A leucine wedged between a glutamate and a pair of aspartates stands out on this face of the archaeal cell division protein SepF, a hydrophobic side chain on a largely helical, acidic surface. The binder modelled against it was a nanobody. Every structure and outcome here came from computation, with nothing measured in the lab.

SepF target: MAHSPLYVKALPLQELDDVEIIKTEIRTGNILIVRITPLARKSVDETKLAITELTDHVKSIGGDIARLGEERIVITPPGVKIWRRETASPESAIPAVPLQKETLPGTS

Starting nanobody: QLQLVESGGGLVQAGGSLRLSCTASGSTYNMGWFRQGPGKEREFVAYIFWESGKTYYADSVKGRFTISRDNAKNTLYLQMNSLKSEDTAVYYCAARENAFTRARVWGKGTRVTVSS

The predicted pose of the binder on its target:
């Protein structure tokens, strides 16, 4: 078992190609808190693209991704799951967040 | 220094087609097309990621525009079909030189005017 620290890193998404830096950090094994507001203020379309690309990448490697409030997303590497509070029906595996137009762009 | 030169713009009737080209003077990484319409902010149109080859489009152009690249010619293309008056804009090519450079290089643009 490695004794190197696991980092939680906060990064801004300022432009579309920042997704490449974020992918590299995920491959290194870090947990990321990404503030999407800088790009979202400039371009909703580029932000959707960035989040779709990140979601596809994270899912392809077995990581996890979720919104963290209105301005941020959390991204985890393989082996780290984001806990989601279940609704009032505890006996079934129901998605914690129904697909909505205002949730993560990866719904499309 | 990387330089990008767009071409293929012009005047076209609504419903028509145009193909834009962007020739790069050197190595390129991720590339895309952006546009700025009269009195509007520059907006994203289409993008292609170098590593995955995946393409992405603004909602306003999905199904009508196709981005592609020809690495042998060092050229990025934008095939624009079913053009509408709202597609009237100056179209800009943008690229990064490599995976390590954050700065986006921009061309000077090519004008597309769609007449009704």
């Amino acid at each position: 078992m490695a004794h190197s620290p696991l980092y939680v890193k906060a990064l801004p998404l300022q432009e579309l190609d920042d997704v490449e830096i974020i992918k590299t950090e995920i491959r290194t094994g870090n947990i990321l808190i990404v503030r999407i507001t800088p790009l979202a203020r400039k371009s909703v379309d580029e932000t959707k693209l960035a989040i779709t690309e990140l979601t596809d990448h994270v899912k392809s490697i077995g990581g996890d991704i979720a919104r963290l409030g209105e301005e941020r997303i959390v991204i985890t590497p393989p082996g780290v799951k984001i806990w989601r509070r279940e609704t009032a029906s505890p006996e079934s595996a129901i998605p914690a967040v129904p697909l909505q137009k205002e949730t993560l762009p990866g719904t499309s | 220094q990387l330089q990008l030169v767009e071409s293929g713009g012009g005047l076209v009737q609504a419903g028509g087609s145009l193909r834009l080209s962007c020739t790069a003077s050197g190595s390129t990484y991720n590339m895309g097309w952006f546009r700025q319409g009269p009195g509007k902010e520059r907006e994203f149109v289409a993008y292609i990621f170098w590593e995955s080859g995946k393409t992405y489009y603004a909602d306003s152009v999905k199904g009508r525009f196709t981005i592609s690249r020809d690495n042998a010619k060092n050229t990025l293309y934008l095939q624009m079909n079913s053009l509408k008056s709202e597609d009237t804009a100056v179209y800009y090519c943008a690229a990064r030189e490599n995976a390590f450079t954050r700065a986006r290089v921009w061309g000077k643009g090519t004008r597309v005017t769609v007449s009704s």

Residues are numbered sequentially along each chain, without an antibody scheme.

## Trial 1: positions 52 and 56

S52G+Y56Q gave a predicted loss against the starting design and was dropped. Binder Y56 had lain against target L49 and T52 and hydrogen-bonded to E53, which binder S52 only grazed. The variant could not be placed reliably. Losing the aromatic ring is a plausible cause, though the glycine may also have loosened the loop.

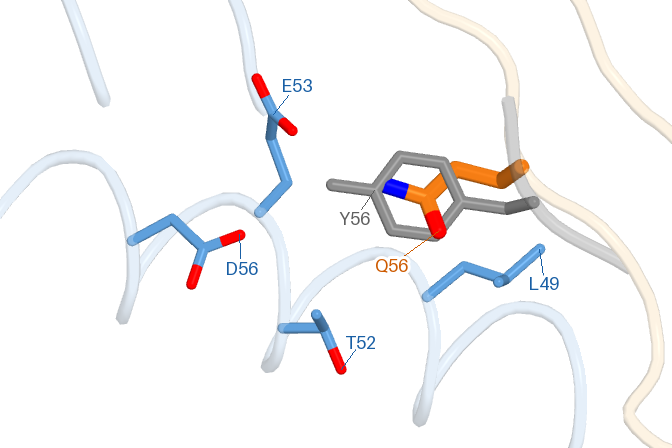
Y56Q near target L49, T52, E53 and D56, with the old side chain gray, the new one orange and target residues blue. Throughout, dashed lines are the polar contacts of just the one model drawn; only those that persist from model to model count as bonds in the text.

## Trial 2: position 54

K54N produced a large predicted gain and was kept. The lysine's salt bridges to target E53 and D56 became hydrogen bonds from the asparagine. Binder S52 also gained a hydrogen bond to target E53, and binder Y56 reached that residue's backbone. The shorter, neutral side chain probably let the loop settle against the helix, outweighing the lost charge pairing.

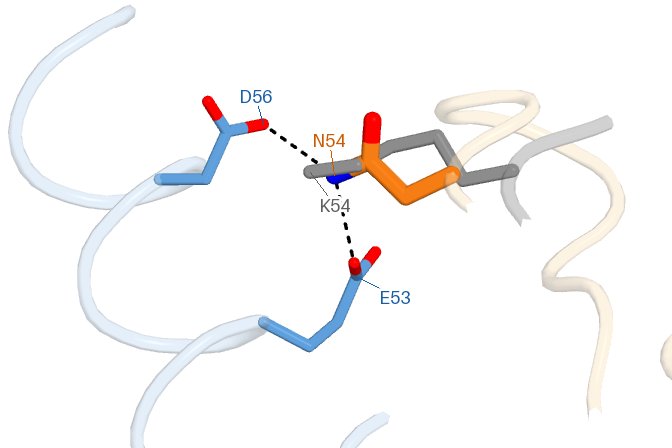
K54N beside target E53 and D56.

## Trial 3: positions 50, 99 and 100

W50S+A99I+F100Y was expected to enhance affinity, and all three mutations were carried forward. Binder A99 had brushed target E20, but otherwise these positions made no persistent contact with SepF before or after. The contacts do not explain the gain, and no single mutation can be credited.

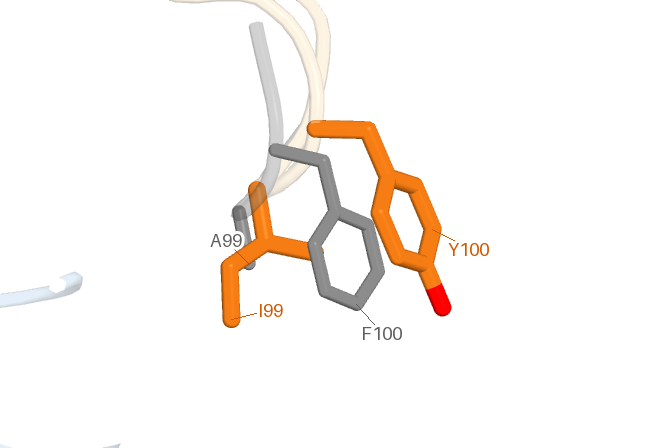
A99I+F100Y, with no target residue near enough to be drawn.

## Trial 4: position 30

N30S brought a large predicted loss and was set aside. The asparagine had hydrogen-bonded to target D17 and E20, whereas serine reached only E20. Packing shifted around the binder's aromatic residues, and binder R102 lost its salt bridge to target D18. In this setting, the shorter side chain apparently gave up its hold on the acidic stretch without enough in return.

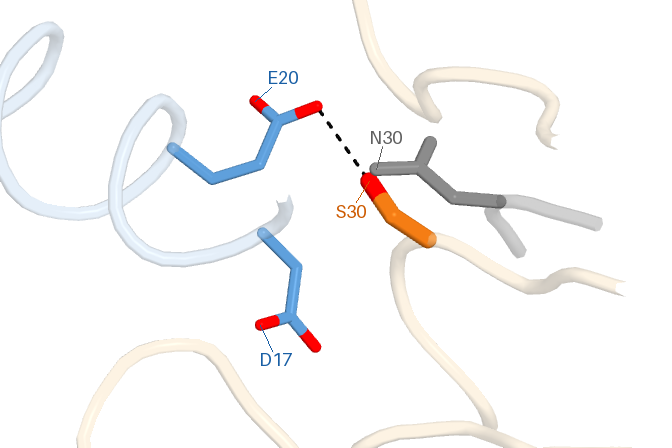
N30S beside target D17 and E20.

## Trial 5: positions 29 and 30

Y29G+N30S yielded a predicted gain and became the best design so far. Glycine gave up the tyrosine's packing against target E20, and binder S30 again bonded only to E20. The bridge from binder R102 to target D18 vanished again, but now binder R96 gained salt bridges to target E15 and D18, and binder E51 paired with target K23.

Only Y29G separated this variant from the previous one, so it made the difference when serine occupied position 30. Removing the ring may have let the nanobody shift into better charge pairing.

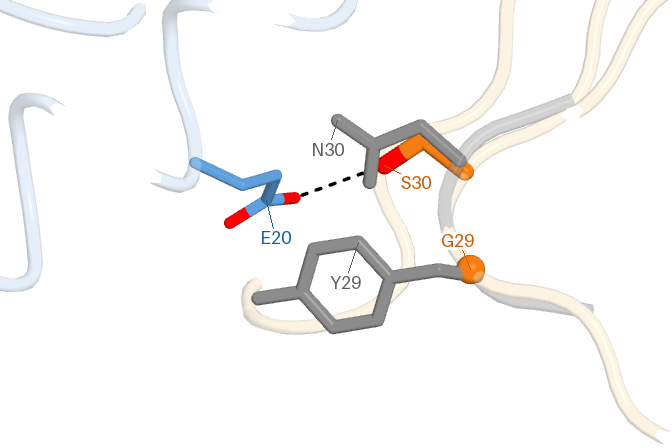
Y29G+N30S near target E20, with the old binder superposed on the new pose.

## Trial 6: positions 52, 54 and 56

S52A+N54R+Y56S was expected to reduce affinity and was discarded. The replaced residues had each hydrogen-bonded to target E53. Arginine formed salt bridges with target E53 and D56 but sat near the positive K23, while serine kept only glancing contact where the tyrosine had covered target L49, T52 and E53. The new charge pairs seemingly could not repay the lost packing and hydrogen bonds.

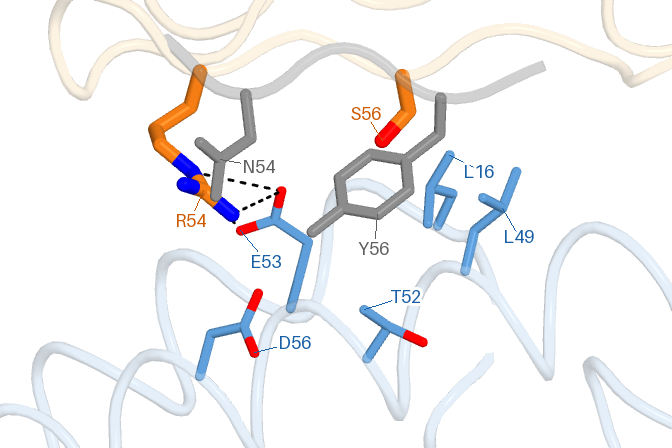
N54R+Y56S among target L16, L49, T52, E53 and D56.

## Trial 7: proline at 104

R104P led to a large predicted loss and was rejected. The arginine had rested against target E15 and formed salt bridges with E15 and D17. Proline made no lasting contact, and binder R96 lost its own bridge to target E15. Removing a positive charge from this acidic patch probably hurt, and proline may also have strained the backbone.

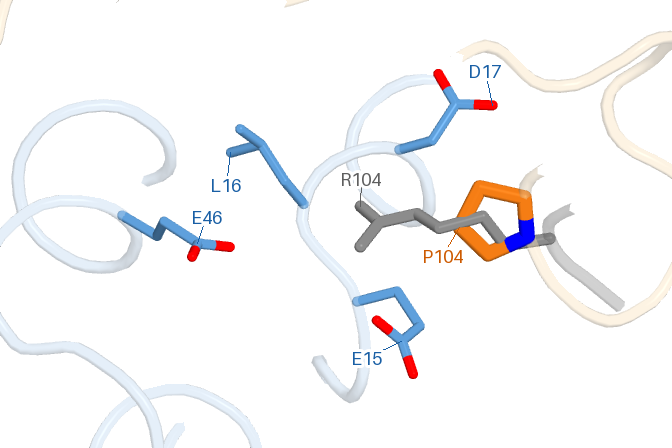
R104P near target E15, L16, D17 and E46.

## Trial 8: lysine at 104

R104K was expected to reduce affinity sharply, so the arginine stayed. Lysine preserved the salt bridge to target E15 but lost the packing there and the bridge to D17. Charge alone thus seemed insufficient: arginine's broad, flat guanidinium can span neighbouring carboxylates more readily than lysine's amine.

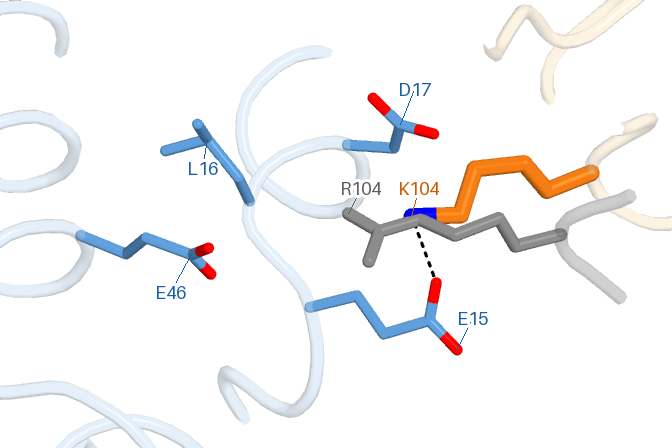
R104K near target E15, L16, D17 and E46.

## Trial 9: positions 30, 50 and 51

With S30A+S50L+E51S came a large predicted loss, and the set was dropped. Alanine removed binder S30's hydrogen bond to target E20, while position 50 only skimmed E20 as either serine or leucine. Binder S51 exchanged the glutamate's salt bridges to target K23 and R27 for hydrogen bonds to E20 and K23. Binder F49 also came away from target L49. With so much changing, this trial alone could not assign blame.

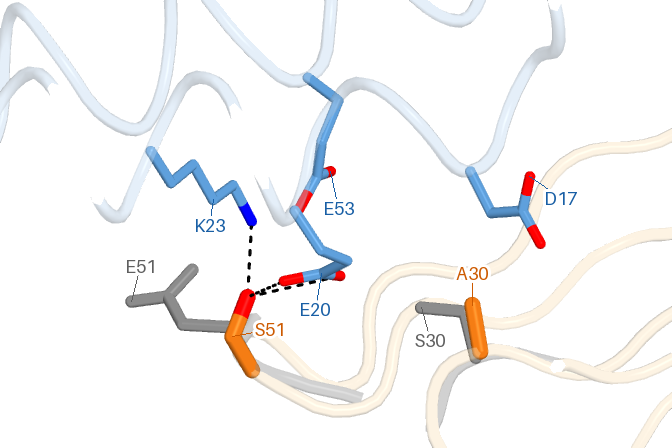
S30A+E51S near target D17, E20, K23 and E53, with the old binder superposed on the new pose.

## Trial 10: threonine at 104

R104T resulted in a large predicted loss and was not kept. Short and uncharged, threonine made no stable contact where arginine had engaged target E15 and D17. Together with proline and lysine, it suggested that this position depended on arginine's reach and shape as well as its charge.

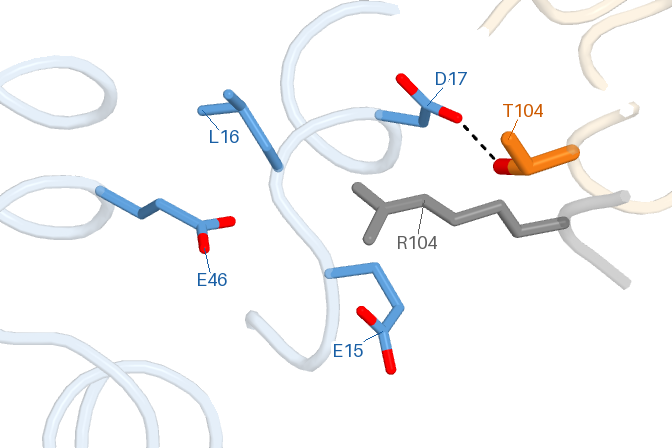
R104T near target E15, L16, D17 and E46.

## Trial 11: position 51

E51S on its own was expected to enhance affinity and was adopted. The glutamate had paired with target K23 and R27, but at the price of sitting near the negative E20. Serine hydrogen-bonded to target E20 and K23, with a backbone hydrogen bond to E20 as well. Turning repulsion into bonding probably outweighed the lost salt bridges. This also pointed to S30A, S50L or their combination as the trouble in trial 9.

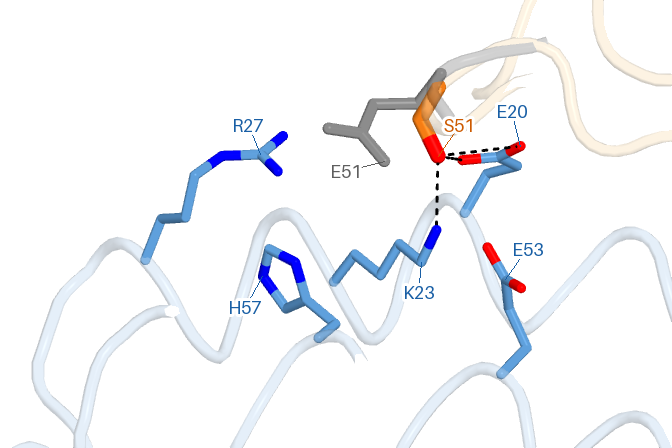
E51S among target E20, K23, R27, E53 and H57.

## Trial 12: positions 50, 55 and 97

S50L+T55Q+E97P gave a predicted loss, leaving the best design so far unchanged. Binder position 50 kept its backbone hydrogen bond to target E20, positions 55 and 97 stayed out of regular contact, and binder R102 regained its bridge to target D18. These contacts leave the loss unexplained, although leucine's bulk or proline's rigidity could have altered the loops.

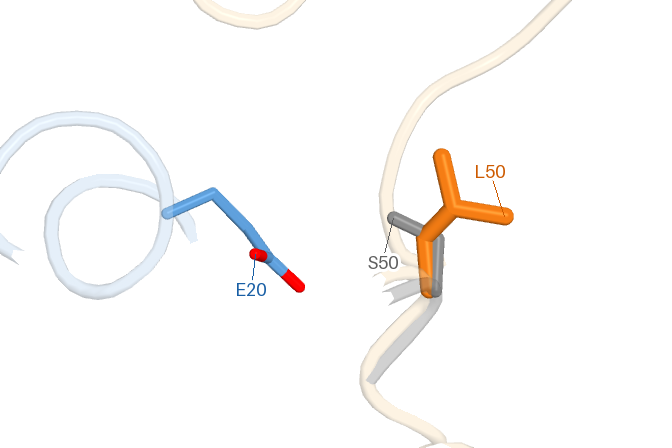
S50L beside target E20, with the old binder superposed on the new pose.

## Trial 13: positions 51, 56 and 96

S51Y+Y56N+R96N was expected to reduce affinity greatly and was discarded. Binder S51 had bonded to target E20 and K23, binder Y56 had covered target L49, T52 and E53, and binder R96 had bridged target E15, D17 and D18. No dependable model of the new complex emerged, perhaps because separate parts of the interface were disturbed at once.

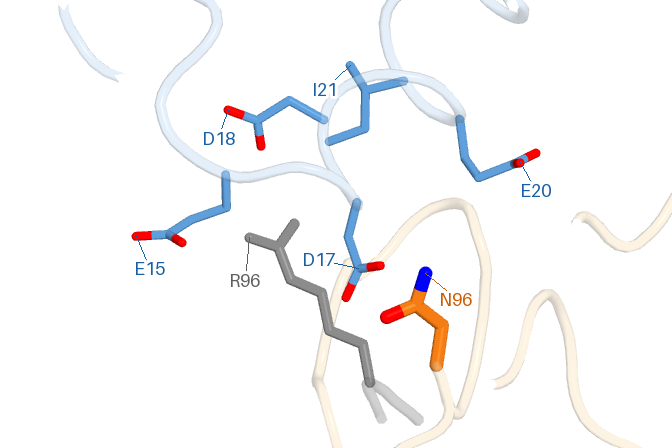
R96N near target E15, D17, D18, E20 and I21.

## Trial 14: positions 49, 96 and 104

For F49G+R96S+R104Y the predicted loss was large, and nothing was retained. Binder F49 had nestled against target L16, V19, L49 and E53, while the arginines had held the acidic stretch around target D17. The variant's placement was uncertain. Stripping out both hydrophobic packing and positive charge would plausibly do that, though their shares cannot be separated.

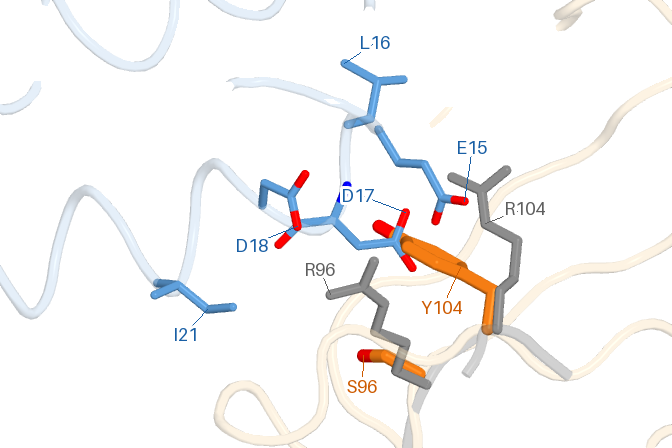
R96S+R104Y near target E15, L16, D17, D18 and I21, with the variant superposed on the earlier design's pose.

## Trial 15: positions 47, 49 and 56

Y47F+F49I+Y56F produced a large predicted loss and was rejected. Without their hydroxyls, binder positions 47 and 56 lost hydrogen bonds to target D17 and E53, respectively. Isoleucine at 49 lacked the ring's contacts with target L16 and L49 and met the acidic D17 and E20 instead. Binder R96 also let go of target E15, and new contacts with target P12 and T24 did not compensate. Hydrophobic character alone was apparently not enough across this trio.

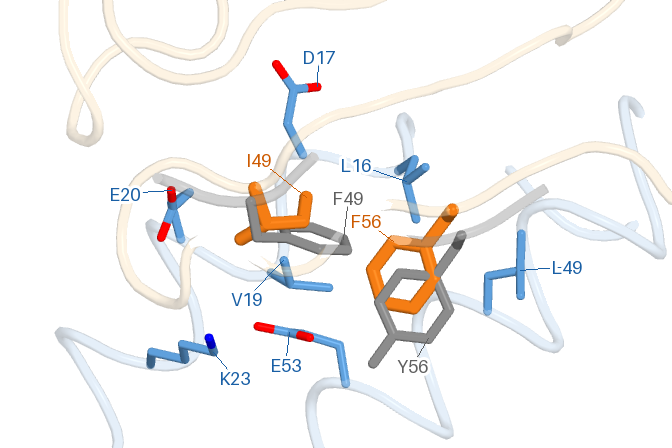
F49I+Y56F among target L16, D17, V19, E20, K23, L49 and E53.

## Trial 16: positions 30, 97 and 101

S30D+E97G+T101V was expected to reduce affinity substantially and was dropped. Aspartate put a negative charge beside target E20, where serine had offered a hydrogen bond. Binder S50 and S51 lost their backbone hydrogen bonds to that glutamate, and binder R96 lost target E15. Repulsion is the simplest reading, though the mutations at 97 and 101, neither in sustained contact, may have acted indirectly.

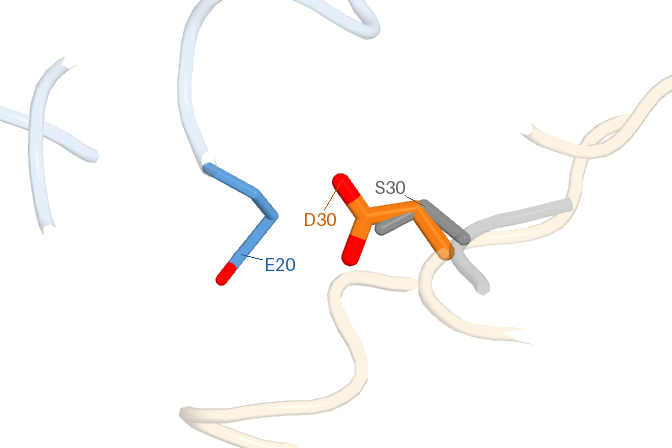
S30D beside target E20.

## Trial 17: positions 50 and 51

S50W+S51E brought a large predicted loss, so both serines stayed. They had made backbone hydrogen bonds to target E20, with binder S51 also reaching target K23, and the variant had no trustworthy pose. Bulk and negative charge near E20 probably clashed with that arrangement. Both residues had been present in the starting nanobody, so their effect likely depended on the mutations made since.

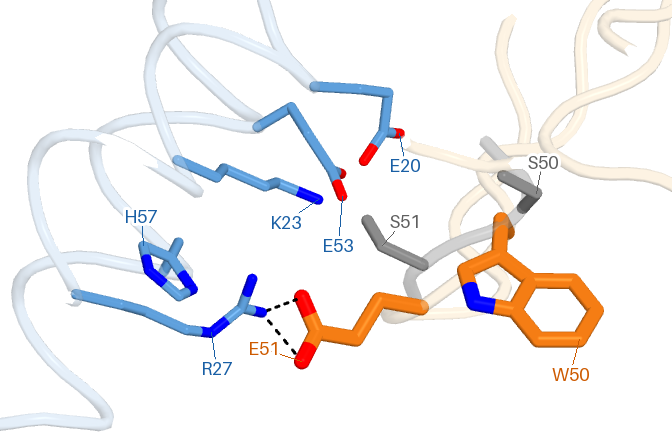
S50W+S51E near target E20, K23, R27, E53 and H57.

## The resulting design

The best design overall came from trial 11. It carried Y29G+N30S+W50S+E51S+K54N+A99I+F100Y and represented a large predicted gain over the start.

Final nanobody: QLQLVESGGGLVQAGGSLRLSCTASGSTGSMGWFRQGPGKEREFVAYIFSSSGNTYYADSVKGRFTISRDNAKNTLYLQMNSLKSEDTAVYYCAARENIYTRARVWGKGTRVTVSS

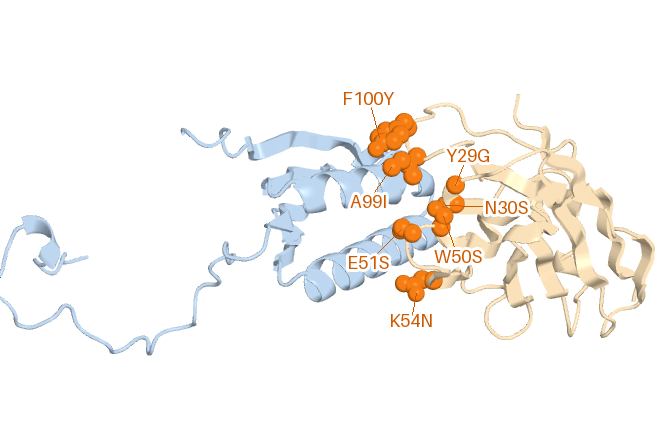
The whole final complex, with SepF pale blue, the nanobody pale orange and side chains that differ from the start as orange spheres.

The predictions favored an aromatic centre: binder F49 against target L16, V19 and L49, supported by binder F44, with binder Y47 and Y56 combining packing with hydrogen bonds to target D17 and E53. Beside it, they favored arginines at binder 96 and 104 facing the patch of target E15, D17 and D18. The evidence was cleanest at 104, where even lysine fell well short; F49, the two tyrosines and R96 were changed only in combinations.

Around target E20 and E53, the preference was for small, neutral hydrogen-bonding residues: serines at binder 30, 50, 51 and 52 and asparagine at 54, with S30 accompanied by glycine at 29. The models argued against placing acids near target E20, trimming the binder's central aromatics or anchoring arginines, and assuming that a salt bridge beats a well-placed hydrogen bond.